# A minibinder against a DUF2116 zinc-ribbon protein

The site on this DUF2116 family Zn-ribbon domain-containing protein from Clostridiaceae posed a mixed chemical problem. Aromatic and aliphatic side chains lay among lysines and acidic residues, across both strands and loops, so a binder had to cover nonpolar surface while accommodating the charges beside it. All complexes described here were modelled, and all binding outcomes were predicted from them rather than measured.

Target sequence: MNKIYYCVDCKRIVSNNERCCYCNGNYLKEIVQGSPVNVIGTKQKGKVLKVEEDKVKLIVIDEAKNKLIKEYKIEQLKKSFIEKNTPK

Starting binder, 91 residues: SRLIKREFLKELKDILDDLDGMEESMMREAFEDAVEKYSRKNLHLLREFERILDEIARIVRRLSPKYARIVRRIVRELKRMLRKMRRAANN

The two are predicted to dock like this:
């Protein structure tokens, strides 16, 4: 089974549970189905649907409020806690 | 040490600004991650972090009362975690 993890320190996503290759943090938590993530460098949010080797399928919501399935590489994503696009 | 406490408080306050966009499980994960991040690197400040968590609960009760019970529960759980860490560090 393919598992992915996020670094608690920098929120970047990696494929191992030992060390973050971006900030060298050693506290990593598993990302499970349904976890919210952001696409780095954009305002796009999504929820993890499935992990396949080095790719992650996300459920994303586009500008027209349609749910889509899109694939991203793990290095394009970071962990989020916010699931809604519109602030209060 | 003073900078570290200020950064921890700021990170917690940033979570408060985003509560409306979170389910309760995500609120708990966000607070837990922040506490674990700072506490694992600063075992000498665990009592201070407990005090800061108490301040956060007071802020929520005053400014965002609809989240007061949820945040108080989360703070109580995280303070227990910090006390356990302090006992382990002393042994």
């Amino acid at each position: 089974m393919n598992k992915i993890y996020y670094c608690v320190d920098c929120k970047r996503i990696v494929s191992n549970n030992e060390r973050c290759c971006y900030c060298n943090g050693n506290y990593l938590k598993e990302i499970v189905q349904g976890s919210p993530v952001n696409v780095i460098g954009t305002k796009q949010k999504g929820k993890v649907l499935k992990v396949e080797e080095d790719k992650v399928k996300l459920i994303v919501i586009d500008e027209a409020k349609n749910k889509l399935i899109k694939e991203y590489k793990i290095e394009q994503l970071k962990k989020s806690f916010i699931e809604k696009n519109t602030p209060k | 040490s003073r900078l570290i406490k200020r950064e921890f408080l700021k990170e917690l306050k940033d979570i408060l600004d985003d509560l409306d966009g979170m389910e309760e499980s995500m609120m708990r994960e966000a607070f837990e991650d922040a506490v674990e991040k700072y506490s694992r690197k600063n075992l000498h400040l665990l009592r201070e972090f407990e005090r800061i968590l108490d301040e956060i609960a007071r802020i929520v009760r005053r400014l965002s009362p609809k989240y007061a019970r949820i945040v108080r529960r989360i703070v109580r759980e995280l303070k227990r975690m910090l006390r356990k860490m302090r006992r382990a560090a002393n042994n």

In the starting model, the binder's second helix crossed the site. Binder M26, E29, A30 and D33 surrounded target F81, while binder E36, K37, R40 and K41 met a patch that included target D9, N26, Y27 and K29. The binder loop preceding this helix ran along target F81 to E83. Each variant was made from, and compared with, the parent sequence, meaning the best design at that point.

## The loop between the first and second helices

Replacing D with E at position 20 made predicted binding essentially no different. Both versions of this binder loop residue only grazed target K84, so the longer side chain kept the charge and added no firm contact. The parent sequence retained D20.

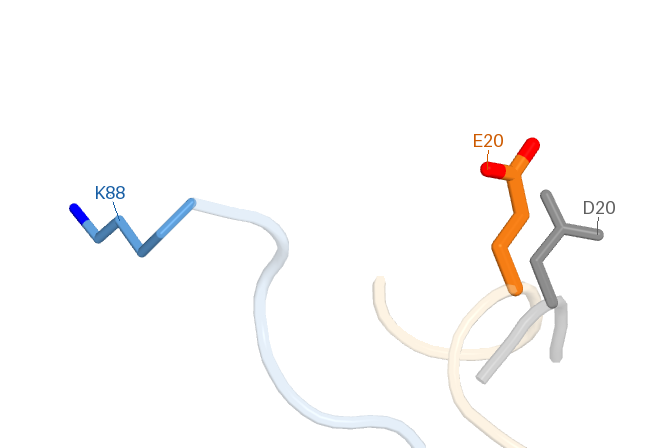
D to E at position 20 is shown with target K88, with the old side chain in gray, the new one in orange and the target in blue. Only one of the repeated predictions is pictured each time, with dashes for its possible hydrogen bonds; the text goes by what most predictions agree on, which may be fewer bonds.

Relative to the parent sequence, E to S at position 23 made the design a better predicted binder. In the binder loop, E23 had held its negative charge close to target E83, whereas S23 formed a hydrogen bond with that residue. Exchanging a repulsive carboxylate for a small hydroxyl donor probably accounted for the gain. This variant became the parent sequence.

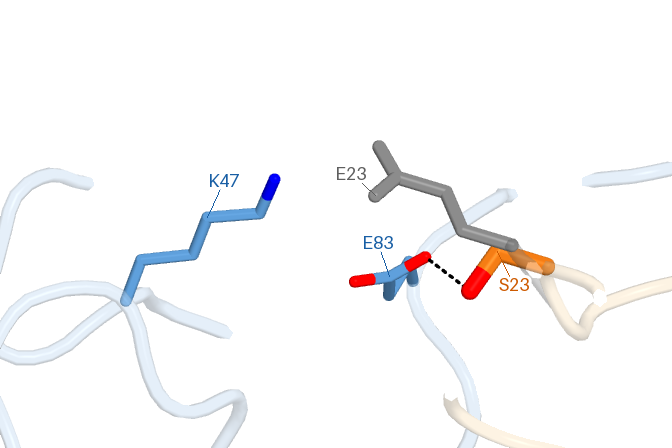
E to S at position 23 is shown with target K47 and E83.

According to the model, G to Q at position 21 left the interface about as strong as before. Binder G21 had made backbone-to-backbone hydrogen bonds with target E83 and K84. Glutamine kept the bond to E83, lost the one to K84 and rested against target I82, changes that may have cancelled out. The replacement was not kept.

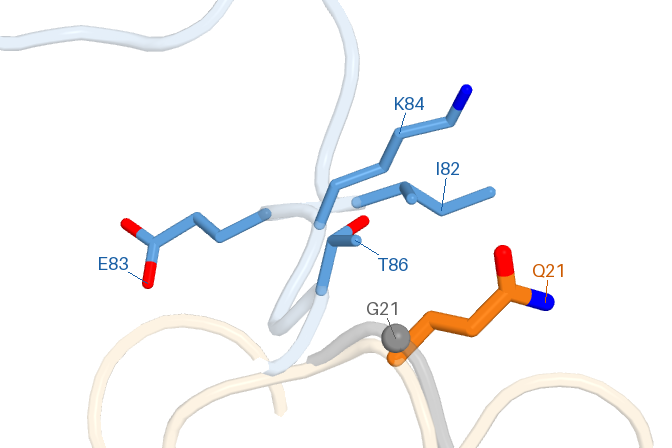
G to Q at position 21 is shown with target I82, E83 and K84.

## The second helix and its adjoining loop

Changing E to M at position 36 made predicted binding stronger. On the second helix, binder E36 had lain against target Y27, hydrogen-bonded to it and formed a salt bridge with target K29. Methionine kept only the packing, but binder E32 now paired with target K29, and binder R40 regained a hydrogen bond to target N26. A flexible nonpolar side chain plausibly suited the tyrosine ring while a neighbour handled the charge. M36 joined S23 in the parent sequence.

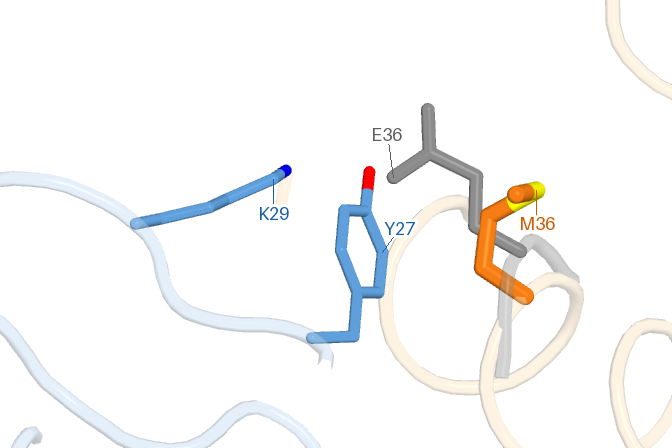
E to M at position 36 is shown with target Y27 and K29.

Together, G to F at position 21, M to F at position 22 and S to K at position 23 made a far poorer predicted binder than the parent sequence. Binder F21 touched target I82 and P87 but lacked glycine's backbone hydrogen bonds, and binder F22 added target I82 to the existing F81 contact. Binder K23 traded serine's hydrogen bond for a salt bridge with target E83 but approached the positive target K47, and binder M26 lost contact with E83. The larger residues may have unseated the loop, though none could be blamed individually.

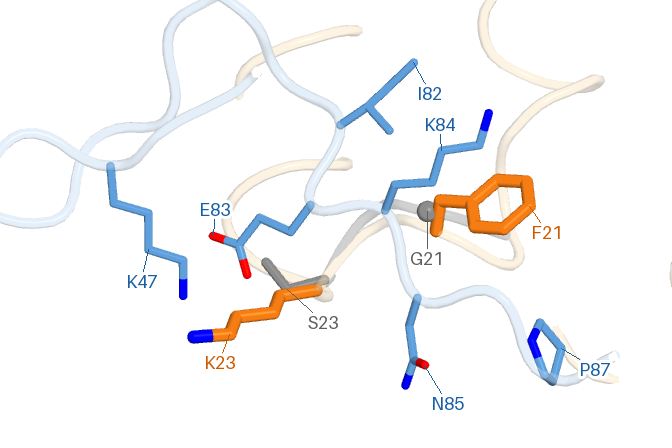
G to F at position 21 and S to K at position 23 are shown with target K47, I82, E83 and P87.

The model indicated that E to L at position 29 greatly weakened the interface. Binder E29, on the second helix, had lain against target F81, and with leucine the binder could not be placed reliably. Glutamate had also paired with target K79 in the starting model, so its charge may have mattered, although that salt bridge was not evident in the parent sequence.

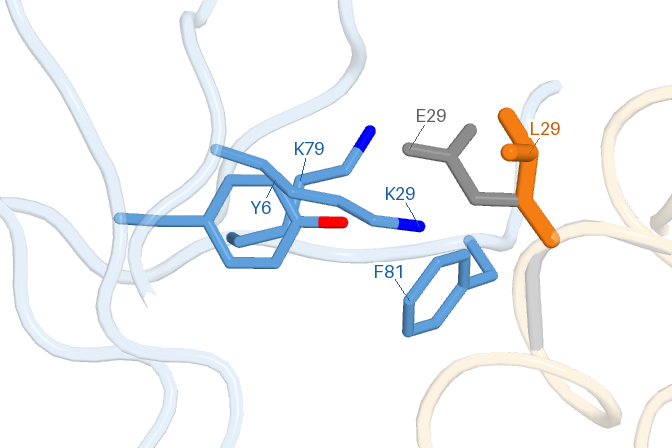
E to L at position 29 is laid onto the parent's pose, with target Y6, K29, K79 and F81.

Combining E to D at position 11, S to N at position 23 and R to A at position 40 made predicted binding much weaker. Previously, binder E11 on the first helix had brushed target K11, binder S23 had bonded to target E83, and binder R40 had bonded to target N26 while leaning on Y27. The variant gave no dependable complex. Alanine lacks the reach for arginine's contacts, but its effect was not separated from the others.

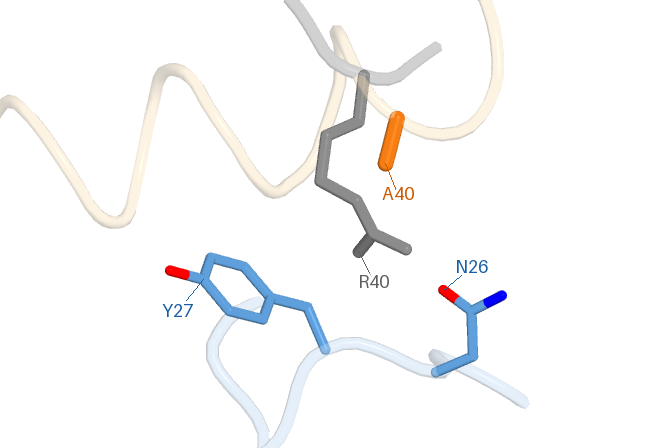
R to A at position 40 is shown with target N26 and Y27.

Against the parent sequence, M to Y at position 26, D to W at position 33 and R to Y at position 40 produced a far poorer predicted binder. Binder M26 had covered target P36, F81 and E83, binder D33 had engaged target Y6, V8, K29 and F81, and binder R40 had met target N26 and Y27. With these rings on the second helix, the binding geometry was uncertain. Crowding was a possible cause.

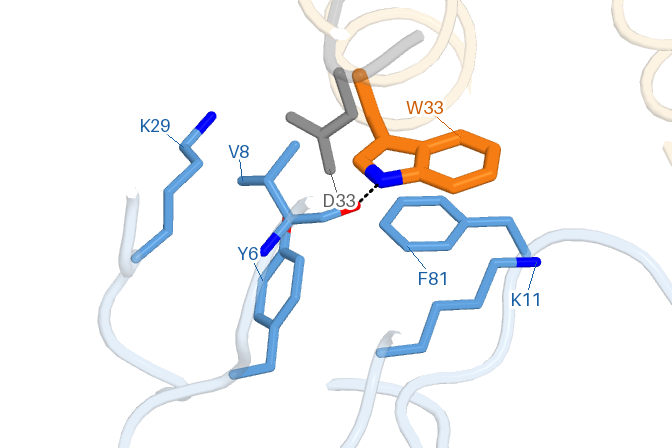
D to W at position 33, from the combined variant, is shown with target Y6, V8, K29 and F81.

On its own, D to W at position 33 severely weakened the modelled interface, again leaving no trustworthy arrangement. Binder D33 had hydrogen-bonded to target Y6, formed a salt bridge with target K29 and nestled against target Y6, V8 and F81. A large neutral indole presumably matched neither the space nor the charge. This replacement sufficed for a large loss, which left the separate effects of the preceding variant's tyrosines unknown.

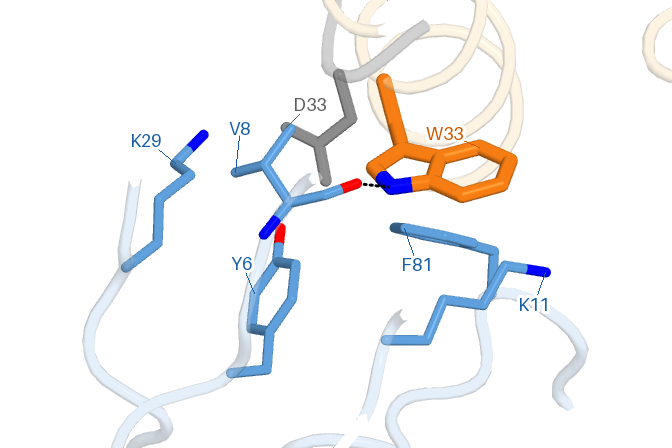
D to W at position 33 is shown with target Y6, V8, K11, K29 and F81.

The combination of D to E at position 18, M to N at position 26 and M to L at position 36 made computed binding much weaker. Binder E18, on the first helix, still touched target I82, and binder L36 still touched target Y27. Binder N26 stayed against target F81 and hydrogen-bonded to its backbone and to target E83, but gave up target P36. Meanwhile, binder G21 and S23 lost their bonds to target K84 and E83, respectively. The new hydrogen bonds may have come at the loop's expense, but no replacement was tested alone.

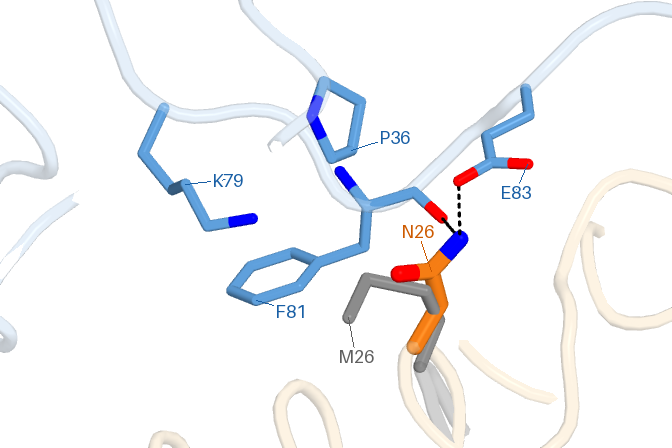
M to N at position 26 is shown with target P36, K79, F81 and E83.

## The loop and the first helix

Compared with the parent sequence, M to V at position 22 yielded a much poorer predicted binder. Valine kept methionine's contact with target F81 and added target I82. However, binder G21 lost its backbone bonds to target E83 and K84, and binder S23 lost its bond to E83. The short, branched side chain probably packed only by shifting the loop out of alignment.

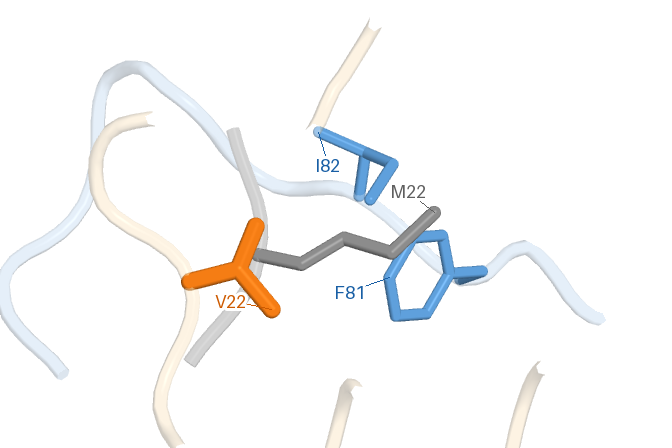
M to V at position 22 is shown with target F81 and I82.

In the model, S to D at position 23 weakened the interface sharply. The hydrogen bond to target E83 disappeared, and aspartate found no lasting partner. Binder G21 also lost its bond to target K84, binder M26 left target F81, and binder E32 parted from target K29. Returning a negative charge to this position likely pushed the loop away from target E83.

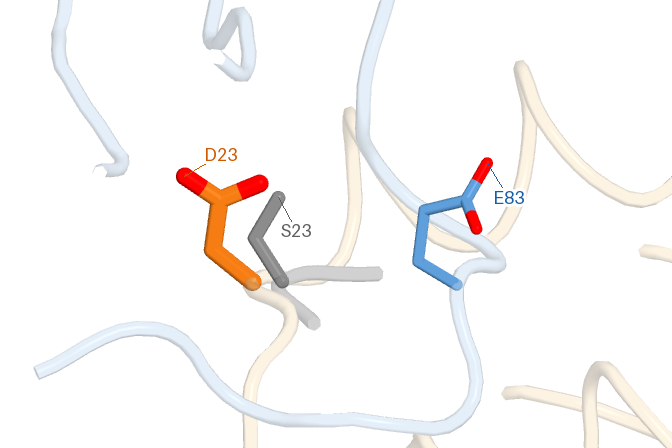
S to D at position 23 is shown with target E83.

Replacing E with Q at position 11 made predicted binding weaker. Binder E11 had made only glancing contact with target K11, and glutamine made no persistent contact with the target. Loss of a longer-range attraction to the lysine was possible, but the contacts alone did not explain the result.

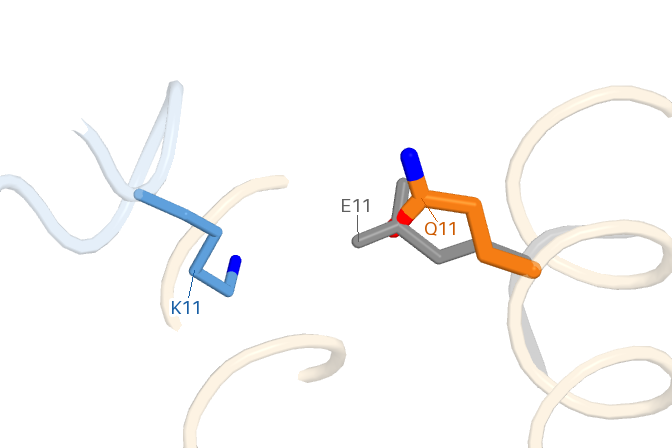
E to Q at position 11 is shown with target K11.

Relative to the parent sequence, S to Y at position 23 gave a far poorer predicted binder. Tyrosine lay against target E83 without reproducing serine's hydrogen bond. Both residues carry a hydroxyl, but the ring probably held it too far from the backbone to do the same job. The parent sequence retained S23.

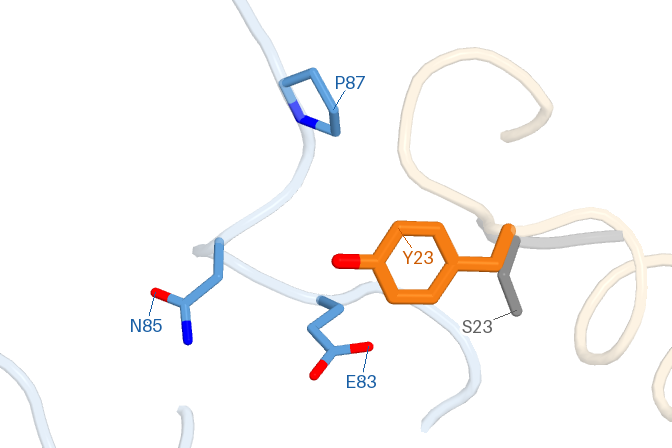
S to Y at position 23 is shown with target E83, N85 and P87.

## Contacts around target I82 and D9

The model indicated that G to D at position 21, K to H at position 37 and V to A at position 60 together strengthened the interface. Binder D21 kept the backbone bond to target E83, lost that to K84, and packed against target I82 and K84, while binder M22 also reached I82. On the second helix, binder K37 had bonded to the backbone of target D9, and H37 likewise touched and hydrogen-bonded to that aspartate. Position 60, on the third helix, had no stable target contact before or after. Closer loop packing may have helped, but credit could not be divided. All three replacements entered the parent sequence.

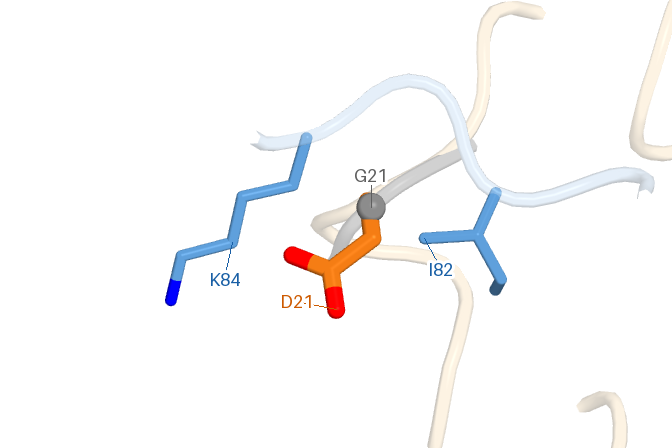
G to D at position 21 is shown with target I82 and K84.

Changing M to N at position 22 made expected binding much weaker. Asparagine kept methionine's contact with target I82 but lost target F81. Binder M26 also left F81, and binder S23 lost its hydrogen bonds to target E83, although binder E29 gained one to target Y6. As with valine, the result suggested that methionine's long nonpolar chain helped position the whole loop.

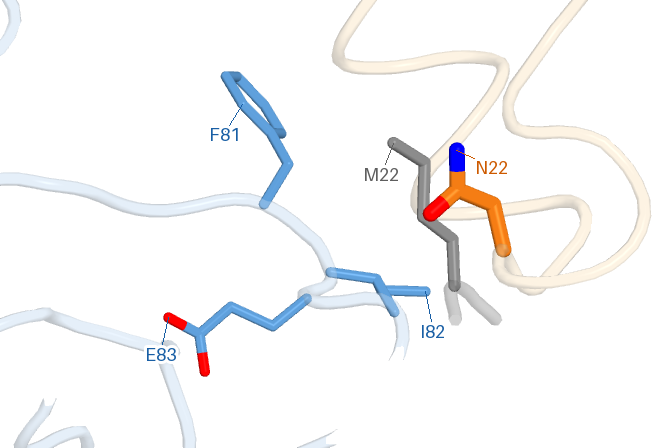
M to N at position 22 is shown with target F81, I82 and E83.

Together, D to T at position 18, D to S at position 21 and M to G at position 36 made a far poorer predicted binder than the parent sequence. Binder D18 and D21 had both touched target I82, and binder M36 had covered target Y27. The variant had no reliable placement on the target. Glycine removes side-chain packing and tends to destabilize helices, but either of the other replacements could also have contributed.

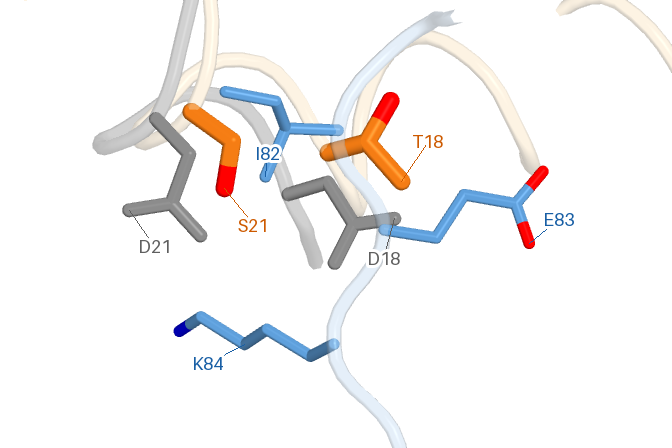
D to S at position 21 and D to T at position 18 are shown with target I82, E83 and K84.

## The interface as a whole

The best design carried G to D at position 21, E to S at position 23, E to M at position 36, K to H at position 37 and V to A at position 60. It was predicted to bind far better than the starting design, and its interface was modelled with confidence.

Best sequence: SRLIKREFLKELKDILDDLDDMSESMMREAFEDAVMHYSRKNLHLLREFERILDEIARIARRLSPKYARIVRRIVRELKRMLRKMRRAANN

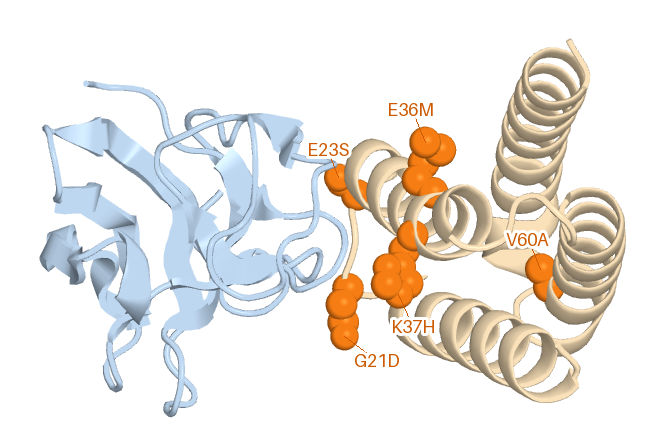
The whole final complex is shown with the target in pale blue, the binder in pale orange and side chains that differ from the start as orange spheres.

The predictions favored a binder that enclosed target F81 with M22, M26, E29, A30 and D33 while its loop hydrogen-bonded to target E83. At binder position 22 they favored long, flexible methionine over valine or asparagine. At position 23 they favored a small neutral donor, serine, over either acid or tyrosine. Binder position 21 was more permissive, with glycine, glutamine and aspartate all preserving the backbone bond to target E83.

Along the second helix, the predictions favored acids at binder positions 29 and 33, facing target K79 and K29, and methionine at position 36 against target Y27, with binder E32 also pairing with K29. Binder H37 and K41 met target D9, and binder R40 met target N26 and Y27, though their individual contributions were not isolated. On the first helix, glutamate was preferred to glutamine at position 11.

The changes to avoid, by these predictions, were shortening the side chain at binder position 22, placing negative charge or bulk at position 23, and exchanging the acids at positions 29 and 33 for large hydrophobic residues. Added contacts were generally not favored when they cost the loop its hydrogen bonding to target E83.